Mutating an antibody Fv against a PqqD family chaperone

The target is a PqqD family peptide modification chaperone from Lactobacillales, or possibly one domain of it: MNLKIYVKDINVRVRKFRDDYYLLANGKTYLLNYLGAVVLKYINTDIDIKDLVFKIKSVFSEQSEETIESDIQAFITFLLDEEVIIEDE

The starting antibody Fv is: VH: QVQLVQSGAEVKKPGASVKVSCKASGYTFTDYDINWMRQAPGQGLEWMGWIDAEDGDTTYADKFQGRVTFTLDTSISTAYMELSRLRSDDTAVYYCARMLDFSPTSLDYWGQGTLVTVSS VL: DVVMTQSPLSLPVTLGQPASISCRSSQSYLAPFFQVVLHWYLQKPGQSPQLLIYLVSNRASGVPDRFSGSGSGTDFTLKISRVEAEDVGVYYCMQGFGGTFTFGQGTKLEIK

Co-folded model of the target and the binder:
Amino acid sequence: MNLKIYVKDINVRVRKFRDDYYLLANGKTYLLNYLGAVVLKYINTDIDIKDLVFKIKSVFSEQSEETIESDIQAFITFLLDEEVIIEDE
Amino acid sequence: QVQLVQSGAEVKKPGASVKVSCKASGYTFTDYDINWMRQAPGQGLEWMGWIDAEDGDTTYADKFQGRVTFTLDTSISTAYMELSRLRSDDTAVYYCARMLDFSPTSLDYWGQGTLVTVSS
Amino acid sequence: DVVMTQSPLSLPVTLGQPASISCRSSQSYLAPFFQVVLHWYLQKPGQSPQLLIYLVSNRASGVPDRFSGSGSGTDFTLKISRVEAEDVGVYYCMQGFGGTFTFGQGTKLEIK
Repeated sequence: MNLKIYVKDINVRVRKFRDDYYLLANGKTYLLNYLGAVVLKYINTDIDIKDLVFKIKSVFSEQSEETIESDIQAFITFLLDEEVIIEDE
Repeated sequence: QVQLVQSGAEVKKPGASVKVSCKASGYTFTDYDINWMRQAPGQGLEWMGWIDAEDGDTTYADKFQGRVTFTLDTSISTAYMELSRLRSDDTAVYYCARMLDFSPTSLDYWGQGTLVTVSS
Repeated sequence: DVVMTQSPLSLPVTLGQPASISCRSSQSYLAPFFQVVLHWYLQKPGQSPQLLIYLVSNRASGVPDRFSGSGSGTDFTLKISRVEAEDVGVYYCMQGFGGTFTFGQGTKLEIK
């Protein structure tokens, strides 16, 4: 799966305030951690999910690649269900 | 010092409306969102929604959607909550509390509460 | 809708003894990607609620260090290492995922 097929919806913003990242989407506000901000940064870029897992593994060396990939897929599913991102065909 | 001062107690008949005020002082009113909660006698806290103090955008809890309206008068640093079509089970203490405008992390200062009694 | 379930609902405690209050969420917060917006409030008799703990484990200003919060996933705990008479009241957890708030039912702490 390549993340280039997804695009953030037009009303979605990611903002940093002090030491925290905020996802503003569809009238809702979510408090991201660093890893959530990283995944959102790579949405609509030419990166395969396995390459993103590798980048994240270099920071979270305690987690298996399978666990990181599963977590990213669950997060993408959430972002699609909440219409934070959409599939751009 | 930060203070939220609410209007006085109200007694209403079923079917009426009530409007509770929440006057803020000791901080920049537009920097903090105002949340509204209620607490029926002997019961727990229930969140009703919030209003963005900068632009007036509102979020209402599903239970109150269509019956509650939040408004502001920024010239006097005051928020209002209006609840319509009152029923006896709307009898409660109503609270305002402040929250940062885009960081919905905590309700750090609360008003003193306003008792609204709905009875025949 | 998220349901926050507190346990116990009534907590009689002997002065000087520890107390522990549980809060369970019906929803997991996707912890690797989101911070957990979970707060604790104390409502003393006849008073408005006051913030004790924010974002799971951070004490609010002026809150004694005998109060601590912990938890992850769906399970969160407020602990009081040594209960004092001033700790009497009703404790509420609150979650704020997505910018909407849900309170637990409350836990009434009393001195026995």

Binder residues are marked HC (heavy chain) or LC (light chain), and unmarked residues belong to the target. Numbering runs sequentially along each chain. The structures and binding effects are all model predictions, so experiments could show something different.

The site has a helical side and a strand side. On the helical side, CDR-L1 sets LC F33 among target L35, G36, V39, D71, I72 and F75, while LC F34 reaches from F75 and F78 across to Y30 and L32. On the strand side, LC Q35 hydrogen bonds backbone to backbone with target L31, and LC G98 and LC G99 of CDR-L3 do the same with T29. CDR-H3 lies against target F17, Y22 and T29. Each step mutates the working design, meaning the best one so far.

Step 1. HC L100->N, HC F102->Y and HC P104->L go into CDR-H3 together, and predicted affinity falls. In the starting design, HC L100 has no stable target contact, HC F102 rests on target F17 and Y22, and HC P104 meets T29. The variant cannot be placed reliably, so its contacts are unknown and no single mutation can be blamed. The starting sequence remains the working design.

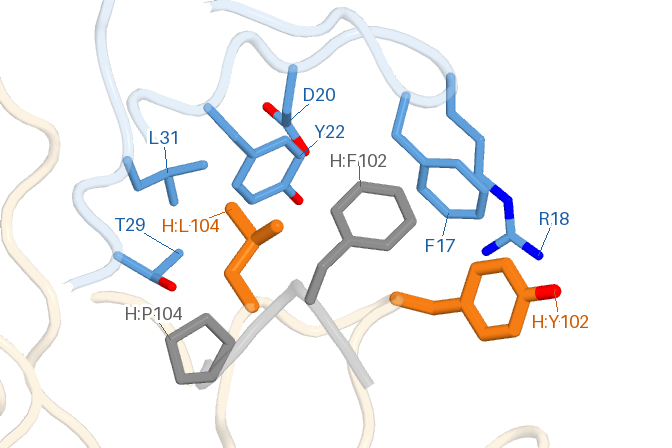
HC F102->Y and HC P104->L overlaid on the earlier pose near target F17, Y22 and T29, with old side chains gray, new ones orange and target residues blue. Throughout, dashed lines are the polar contacts of just the one model drawn; the text goes by what most predictions agree on, which may be fewer bonds.

Step 2. With HC F102->V, LC P32->I and LC F33->L, the Fv is far less likely to bind, by the model, and the set is dropped. It removes the aromatic rings facing target F17 and Y22 and the helical patch around I72 and F75, along with the proline beside D71. No dependable pose emerges. Smaller hydrophobic surfaces or a looser CDR-L1 could be responsible, but the effects cannot be separated.

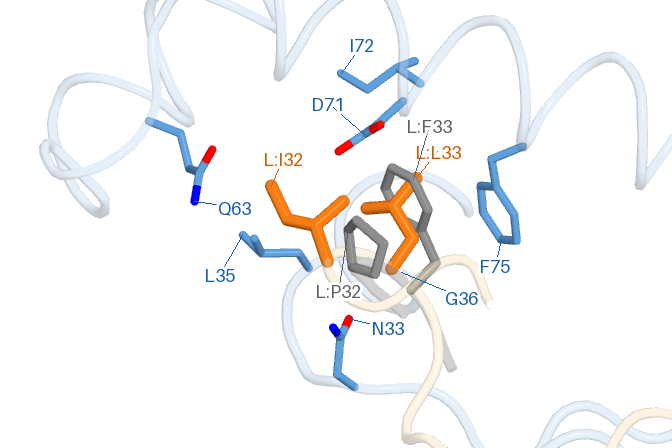
LC F33->L and LC P32->I, with target N33, L35, D71, I72 and F75.

Step 3. HC F102->R on its own raises predicted affinity. The phenylalanine lies against target F17 and Y22, whereas the arginine only grazes T29. These contacts don't explain the gain, though they suggest that an aromatic ring is dispensable here. HC R102 enters the working design.

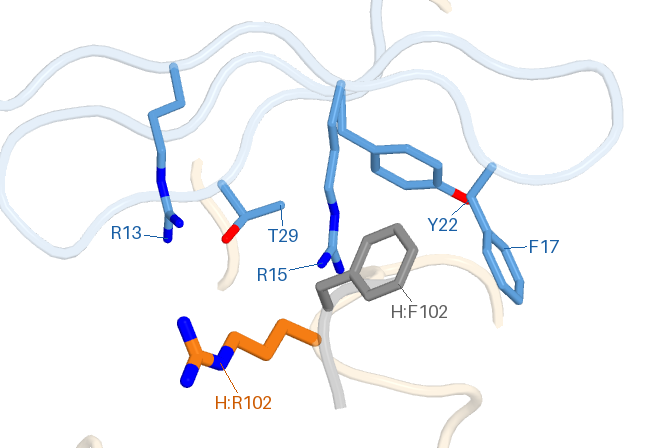
HC F102->R, with target R13, R15, F17, Y22 and T29.

Step 4. The mutation is LC P32->K, and predicted affinity is lower. Lysine keeps proline's backbone hydrogen bond to target N33 and its contact with D71, and adds a salt bridge to D71. That looks favorable, but the charge pair may not repay the cost of shedding water and giving up proline's rigidity. The working design keeps proline.

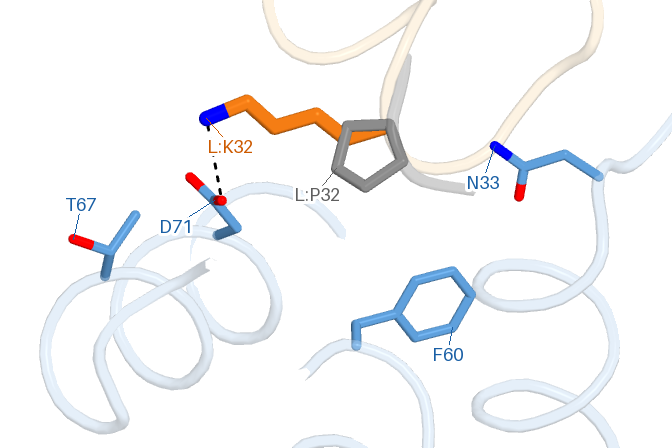
LC P32->K beside target N33, F60, T67 and D71.

Step 5. HC R102->Y, LC A31->E and LC P32->K are combined, and predicted affinity rises. HC Y102 brushes target Y22 as well as T29, and nearby HC P104 gains contact with L31. LC E31 keeps alanine's backbone hydrogen bond to target N33. LC K32 loses proline's bond to N33 but forms a hydrogen bond to Q63 and a salt bridge to D71. Since the lysine alone is unfavorable in step 4, its companions may either alter its effect or outweigh it. All three mutations are carried forward.

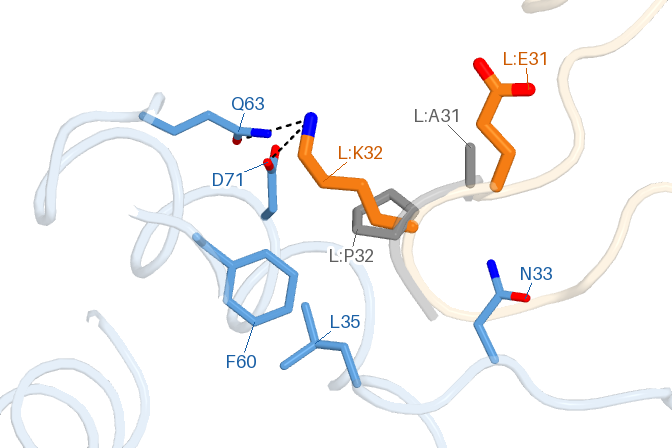
LC P32->K and LC A31->E, with target N33, Q63 and D71.

Step 6. LC E31->D shortens the side chain by one methylene, and predicted affinity falls sharply. The glutamate's contact is a backbone hydrogen bond to target N33, which alanine also makes, and the aspartate variant has no trustworthy pose. The contacts don't account for this. Perhaps a carboxylate closer to the backbone disturbs the shape of CDR-L1. LC E31 stays.

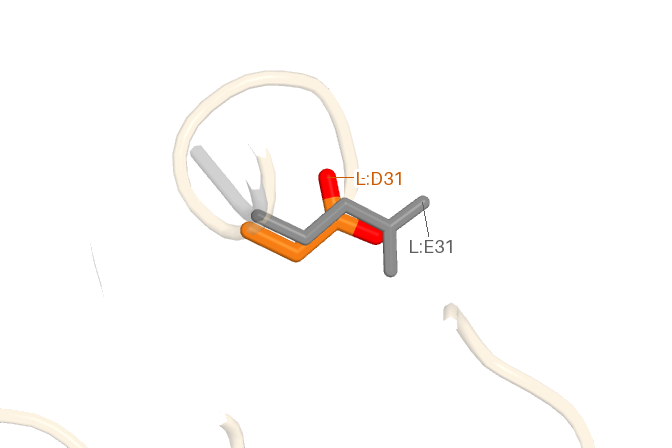
LC E31->D, with no target residue close enough to be drawn.

Step 7. After LC F34->I, predicted affinity is much lower. The phenylalanine sits against target Y30, L32, F75 and F78, with its backbone bonded to N33. With isoleucine, the model cannot settle on a binding mode. A short, branched side chain probably cannot span strand and helix as a flat ring does, so the working design is unchanged.

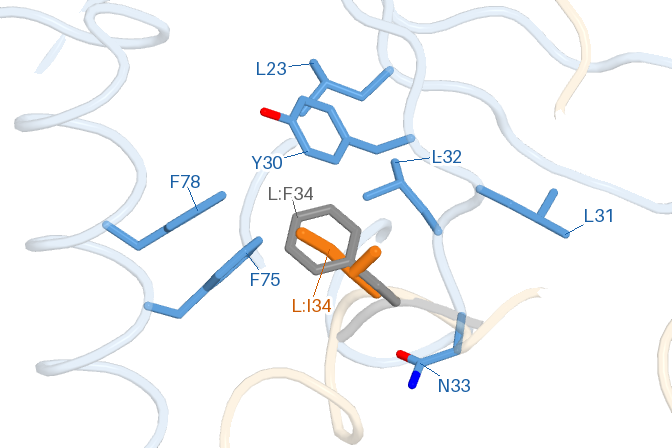
LC F34->I among target Y30, L32, N33, F75 and F78.

Step 8. LC L30->D, LC F33->Y and LC F34->I together make binding far less likely, by the model. They put a charge where leucine touches target F78, add a hydroxyl to the ring facing I72 and F75, and repeat the mutation from step 7. The new pose is uncertain. LC F34->I could account for the loss alone, so little can be concluded about the other two. None is kept.

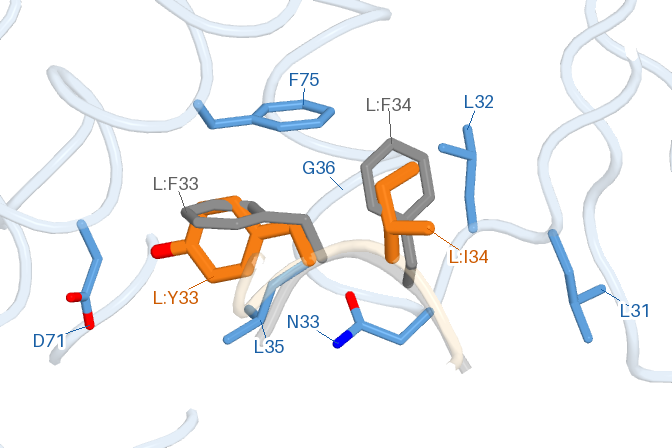
LC F33->Y and LC F34->I, with target L32, N33, L35, D71 and F75.

Step 9. HC P104->G leaves predicted affinity about the same. In the working design the proline touches target Y22 and L31, while glycine makes no lasting contact. That packing apparently contributes little, a reminder that a visible contact need not be an important one. With nothing gained, proline stays.

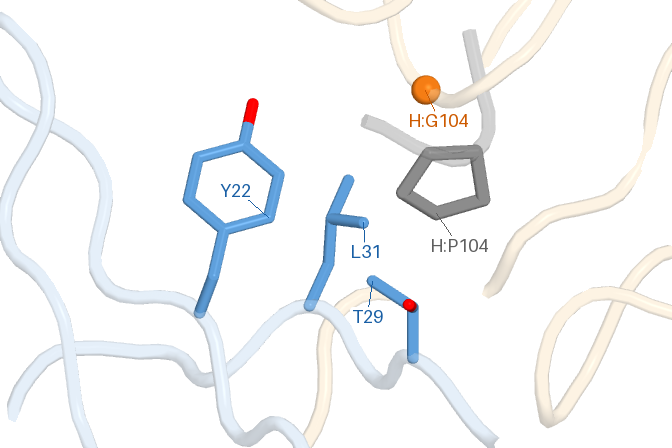
HC P104->G near target Y22, T29 and L31.

Step 10. With LC Q35->M, predicted affinity drops steeply. Methionine preserves the backbone pairing with target L31 and lies against L31 and N33. It loses glutamine's hydrogen bonds to D20 and to the backbone of L32. The two side chains are similar in size, which points to the amide's polar bonds as what matters. LC Q35 is retained.

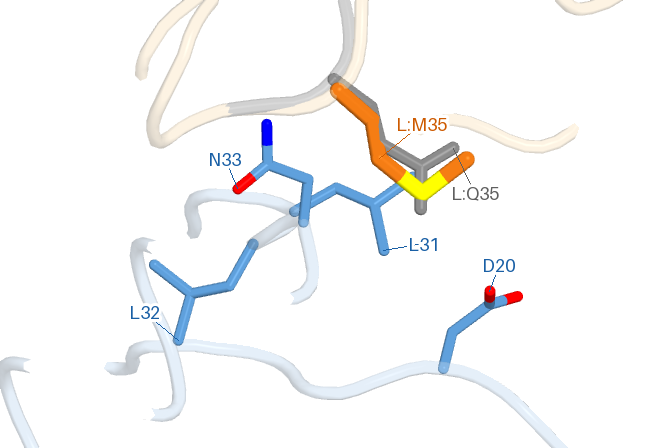
LC Q35->M, with target D20, L31, L32 and N33.

Step 11. LC F34->H gives a variant that is much less likely to bind, by the model, and it is discarded. Phenylalanine's packing against target Y30, L32, F75 and F78 gives way to a complex too uncertain to interpret. Histidine is aromatic but smaller and more polar, so it probably suits this greasy surface poorly. Read with step 7, this suggests that both shape and hydrophobicity count.

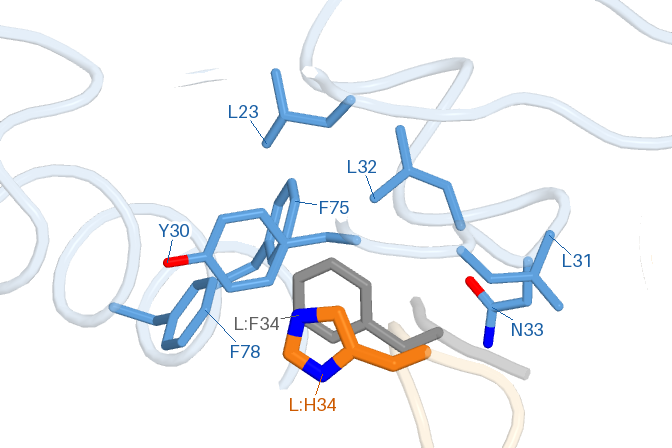
LC F34->H among target L23, Y30, L32, F75 and F78.

Step 12. LC L30->I, LC Q35->S and LC G99->L arrive together, and predicted affinity is far lower. Beforehand, LC L30 touches target F78, LC Q35 bonds to D20, L31 and L32, and LC G99 pairs with the backbone of T29. Afterwards there is no reliable pose to inspect. Serine may be too short to replace glutamine, and leucine may crowd the backbone pairing, but neither is tested alone. The set is rejected.

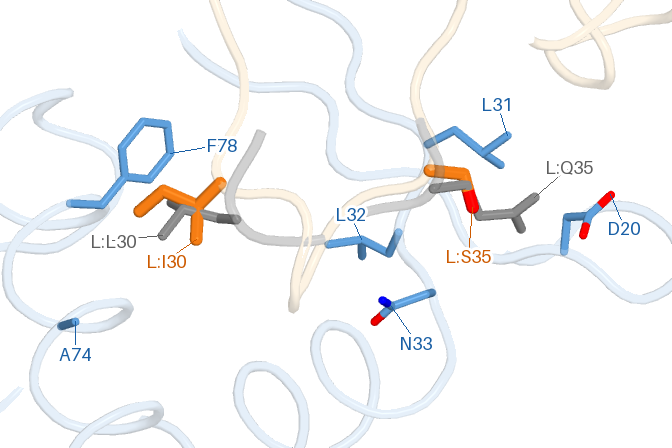
LC Q35->S and LC L30->I, with target D20, L31, L32 and F78.

Step 13. The mutations are HC S103->P, LC K32->P and LC Q35->V, and predicted affinity falls. HC P103 loses serine's contact with target Y22. LC P32 still touches D71 but lacks the salt bridge and the bond to Q63. LC V35, like methionine in step 10, keeps the L31 backbone pairing while losing the bonds to D20 and L32. Any of these losses could contribute, and the working design stands.

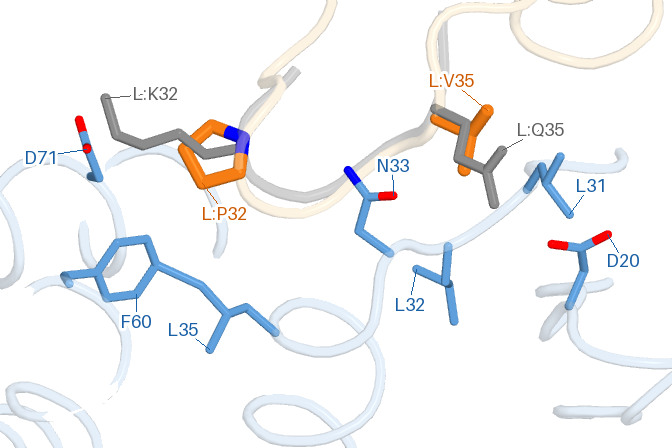
LC K32->P and LC Q35->V, with target D20, L31, L32, N33 and D71.

Step 14. LC F97->N, in CDR-L3, lowers predicted affinity greatly. The phenylalanine leans on target Y30 and F78, whereas asparagine holds no steady contact. HC P104 also loses touch with target L31. A small polar side chain presumably leaves uncovered part of the aromatic patch that LC F97 shares with LC F34, so phenylalanine is kept.

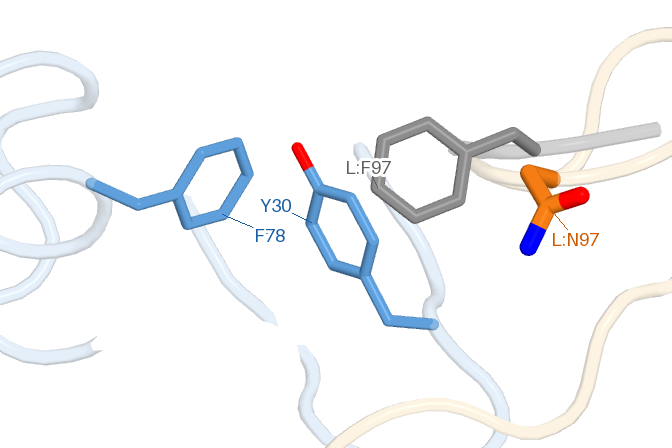
LC F97->N beside target Y30 and F78.

Step 15. With HC S103->V, LC F33->Y and LC F34->W, the model finds binding far less likely. The serine against target Y22 is replaced, both CDR-L1 rings around F75 grow, and the Fv can no longer be positioned with confidence. The hydrophobic patch may lack room for larger rings or partners for their polar groups, although the HC mutation could also contribute. None is carried forward.

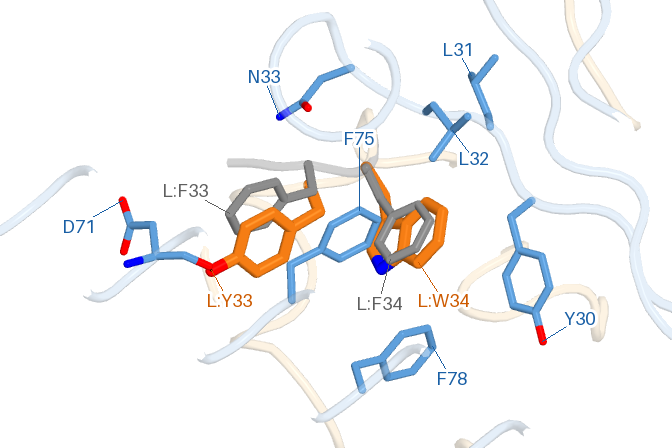
LC F33->Y and LC F34->W, with target Y30, L32, D71, F75 and F78.

Step 16. LC F33->L is made alone, and predicted affinity falls a long way. Phenylalanine fits among target L35, G36, V39, D71, I72 and F75 while its backbone pairs with N33. The leucine variant has no convincing pose. Target G36 has no side chain and plausibly leaves a hollow that a ring fills better than leucine. This mutation could be enough to explain step 2, and LC F33 stays.

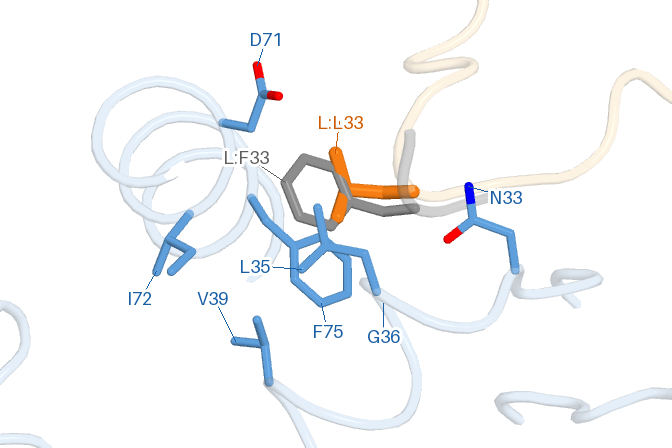
LC F33->L among target N33, L35, G36, V39, D71, I72 and F75.

Step 17. HC L100->R makes the Fv more likely to bind, by the model. Neither leucine nor arginine contacts the target consistently, and HC P104 loses its contact with target L31, so the contacts offer no explanation. An effect on CDR-H3 shape or a longer-range attraction to this acidic target is possible. HC R100 joins the working design.

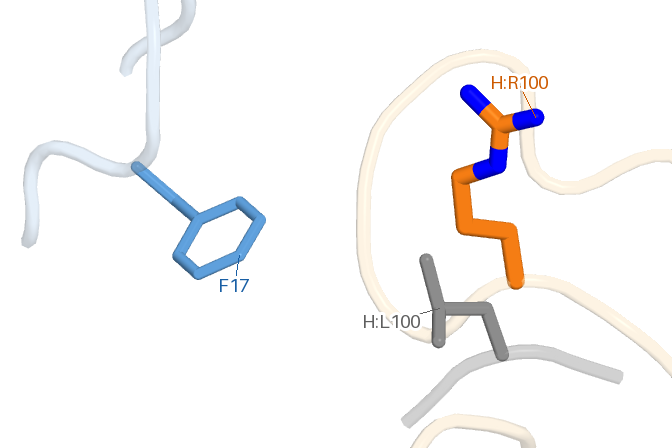
HC L100->R, with target F17.

Step 18. With LC F97->T, predicted affinity is much lower. Threonine only skims target Y30 and no longer reaches F78, and LC G98 loses its backbone pairing with T29. Elsewhere, HC T59 gains a hydrogen bond to the backbone of target G27, LC F34 meets L31 and LC Q35 meets L32. These additions apparently cannot make up for the missing ring, in line with step 14. The mutation is not kept.

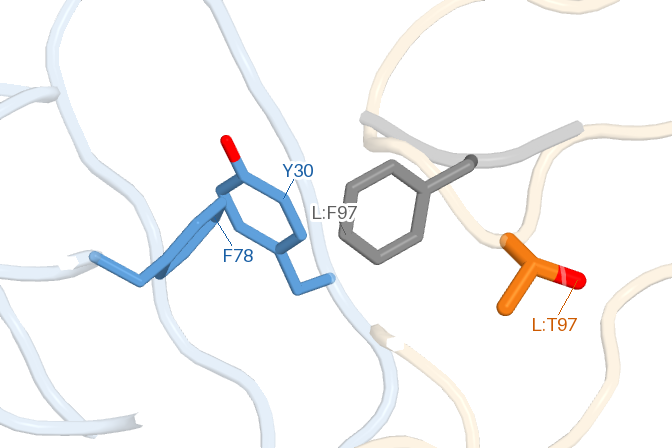
LC F97->T beside target Y30 and F78.

The best design overall comes from step 17. It carries HC L100->R, HC F102->Y, LC A31->E and LC P32->K, its predicted affinity is far higher than the start's, and its interface is modelled with confidence. Its sequence is: VH: QVQLVQSGAEVKKPGASVKVSCKASGYTFTDYDINWMRQAPGQGLEWMGWIDAEDGDTTYADKFQGRVTFTLDTSISTAYMELSRLRSDDTAVYYCARMRDYSPTSLDYWGQGTLVTVSS VL: DVVMTQSPLSLPVTLGQPASISCRSSQSYLEKFFQVVLHWYLQKPGQSPQLLIYLVSNRASGVPDRFSGSGSGTDFTLKISRVEAEDVGVYYCMQGFGGTFTFGQGTKLEIK

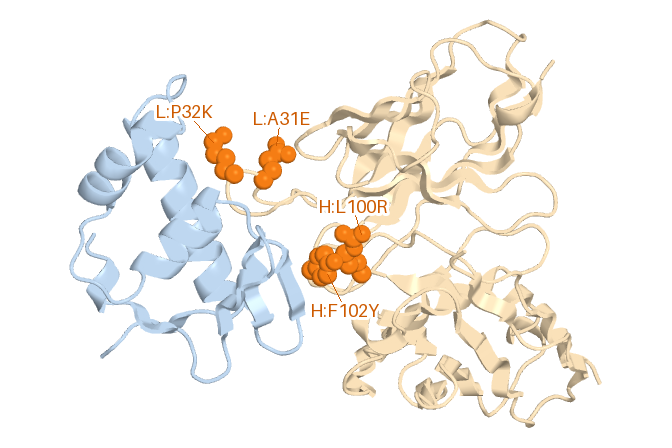
The whole final complex, with the target pale blue, the binder pale orange and side chains that differ from the start as orange spheres.

Against this target, the predictions favor an interface carried by light chain phenylalanines: LC F33 in the helical patch around target G36, I72 and F75, LC F34 across Y30, L32, F75 and F78, and LC F97 on Y30 and F78. They also favor glutamine at LC 35, bonding to target D20 and the L32 backbone. The best design keeps its backbone pairing with target T29, L31 and N33, as well as LC L30 against F78, although LC L30 and the CDR-L3 glycines are never tested singly.

The predicted gains lie around that core. Arginine is favored at HC 100 without a steady contact. HC Y102, LC E31 and LC K32 are favored as a set, with the tyrosine finally resting on target F17 and Y22 and the lysine paired with D71. HC 102 also accepts arginine, and HC 104 tolerates glycine.

The predictions argue against smaller or more polar replacements for the core phenylalanines, a nonpolar residue at LC 35, and aspartate at LC 31. Larger rings at LC 33 and LC 34 also look unfavorable, though they appear only in combinations. An added salt bridge is not in itself a reason to expect tighter binding.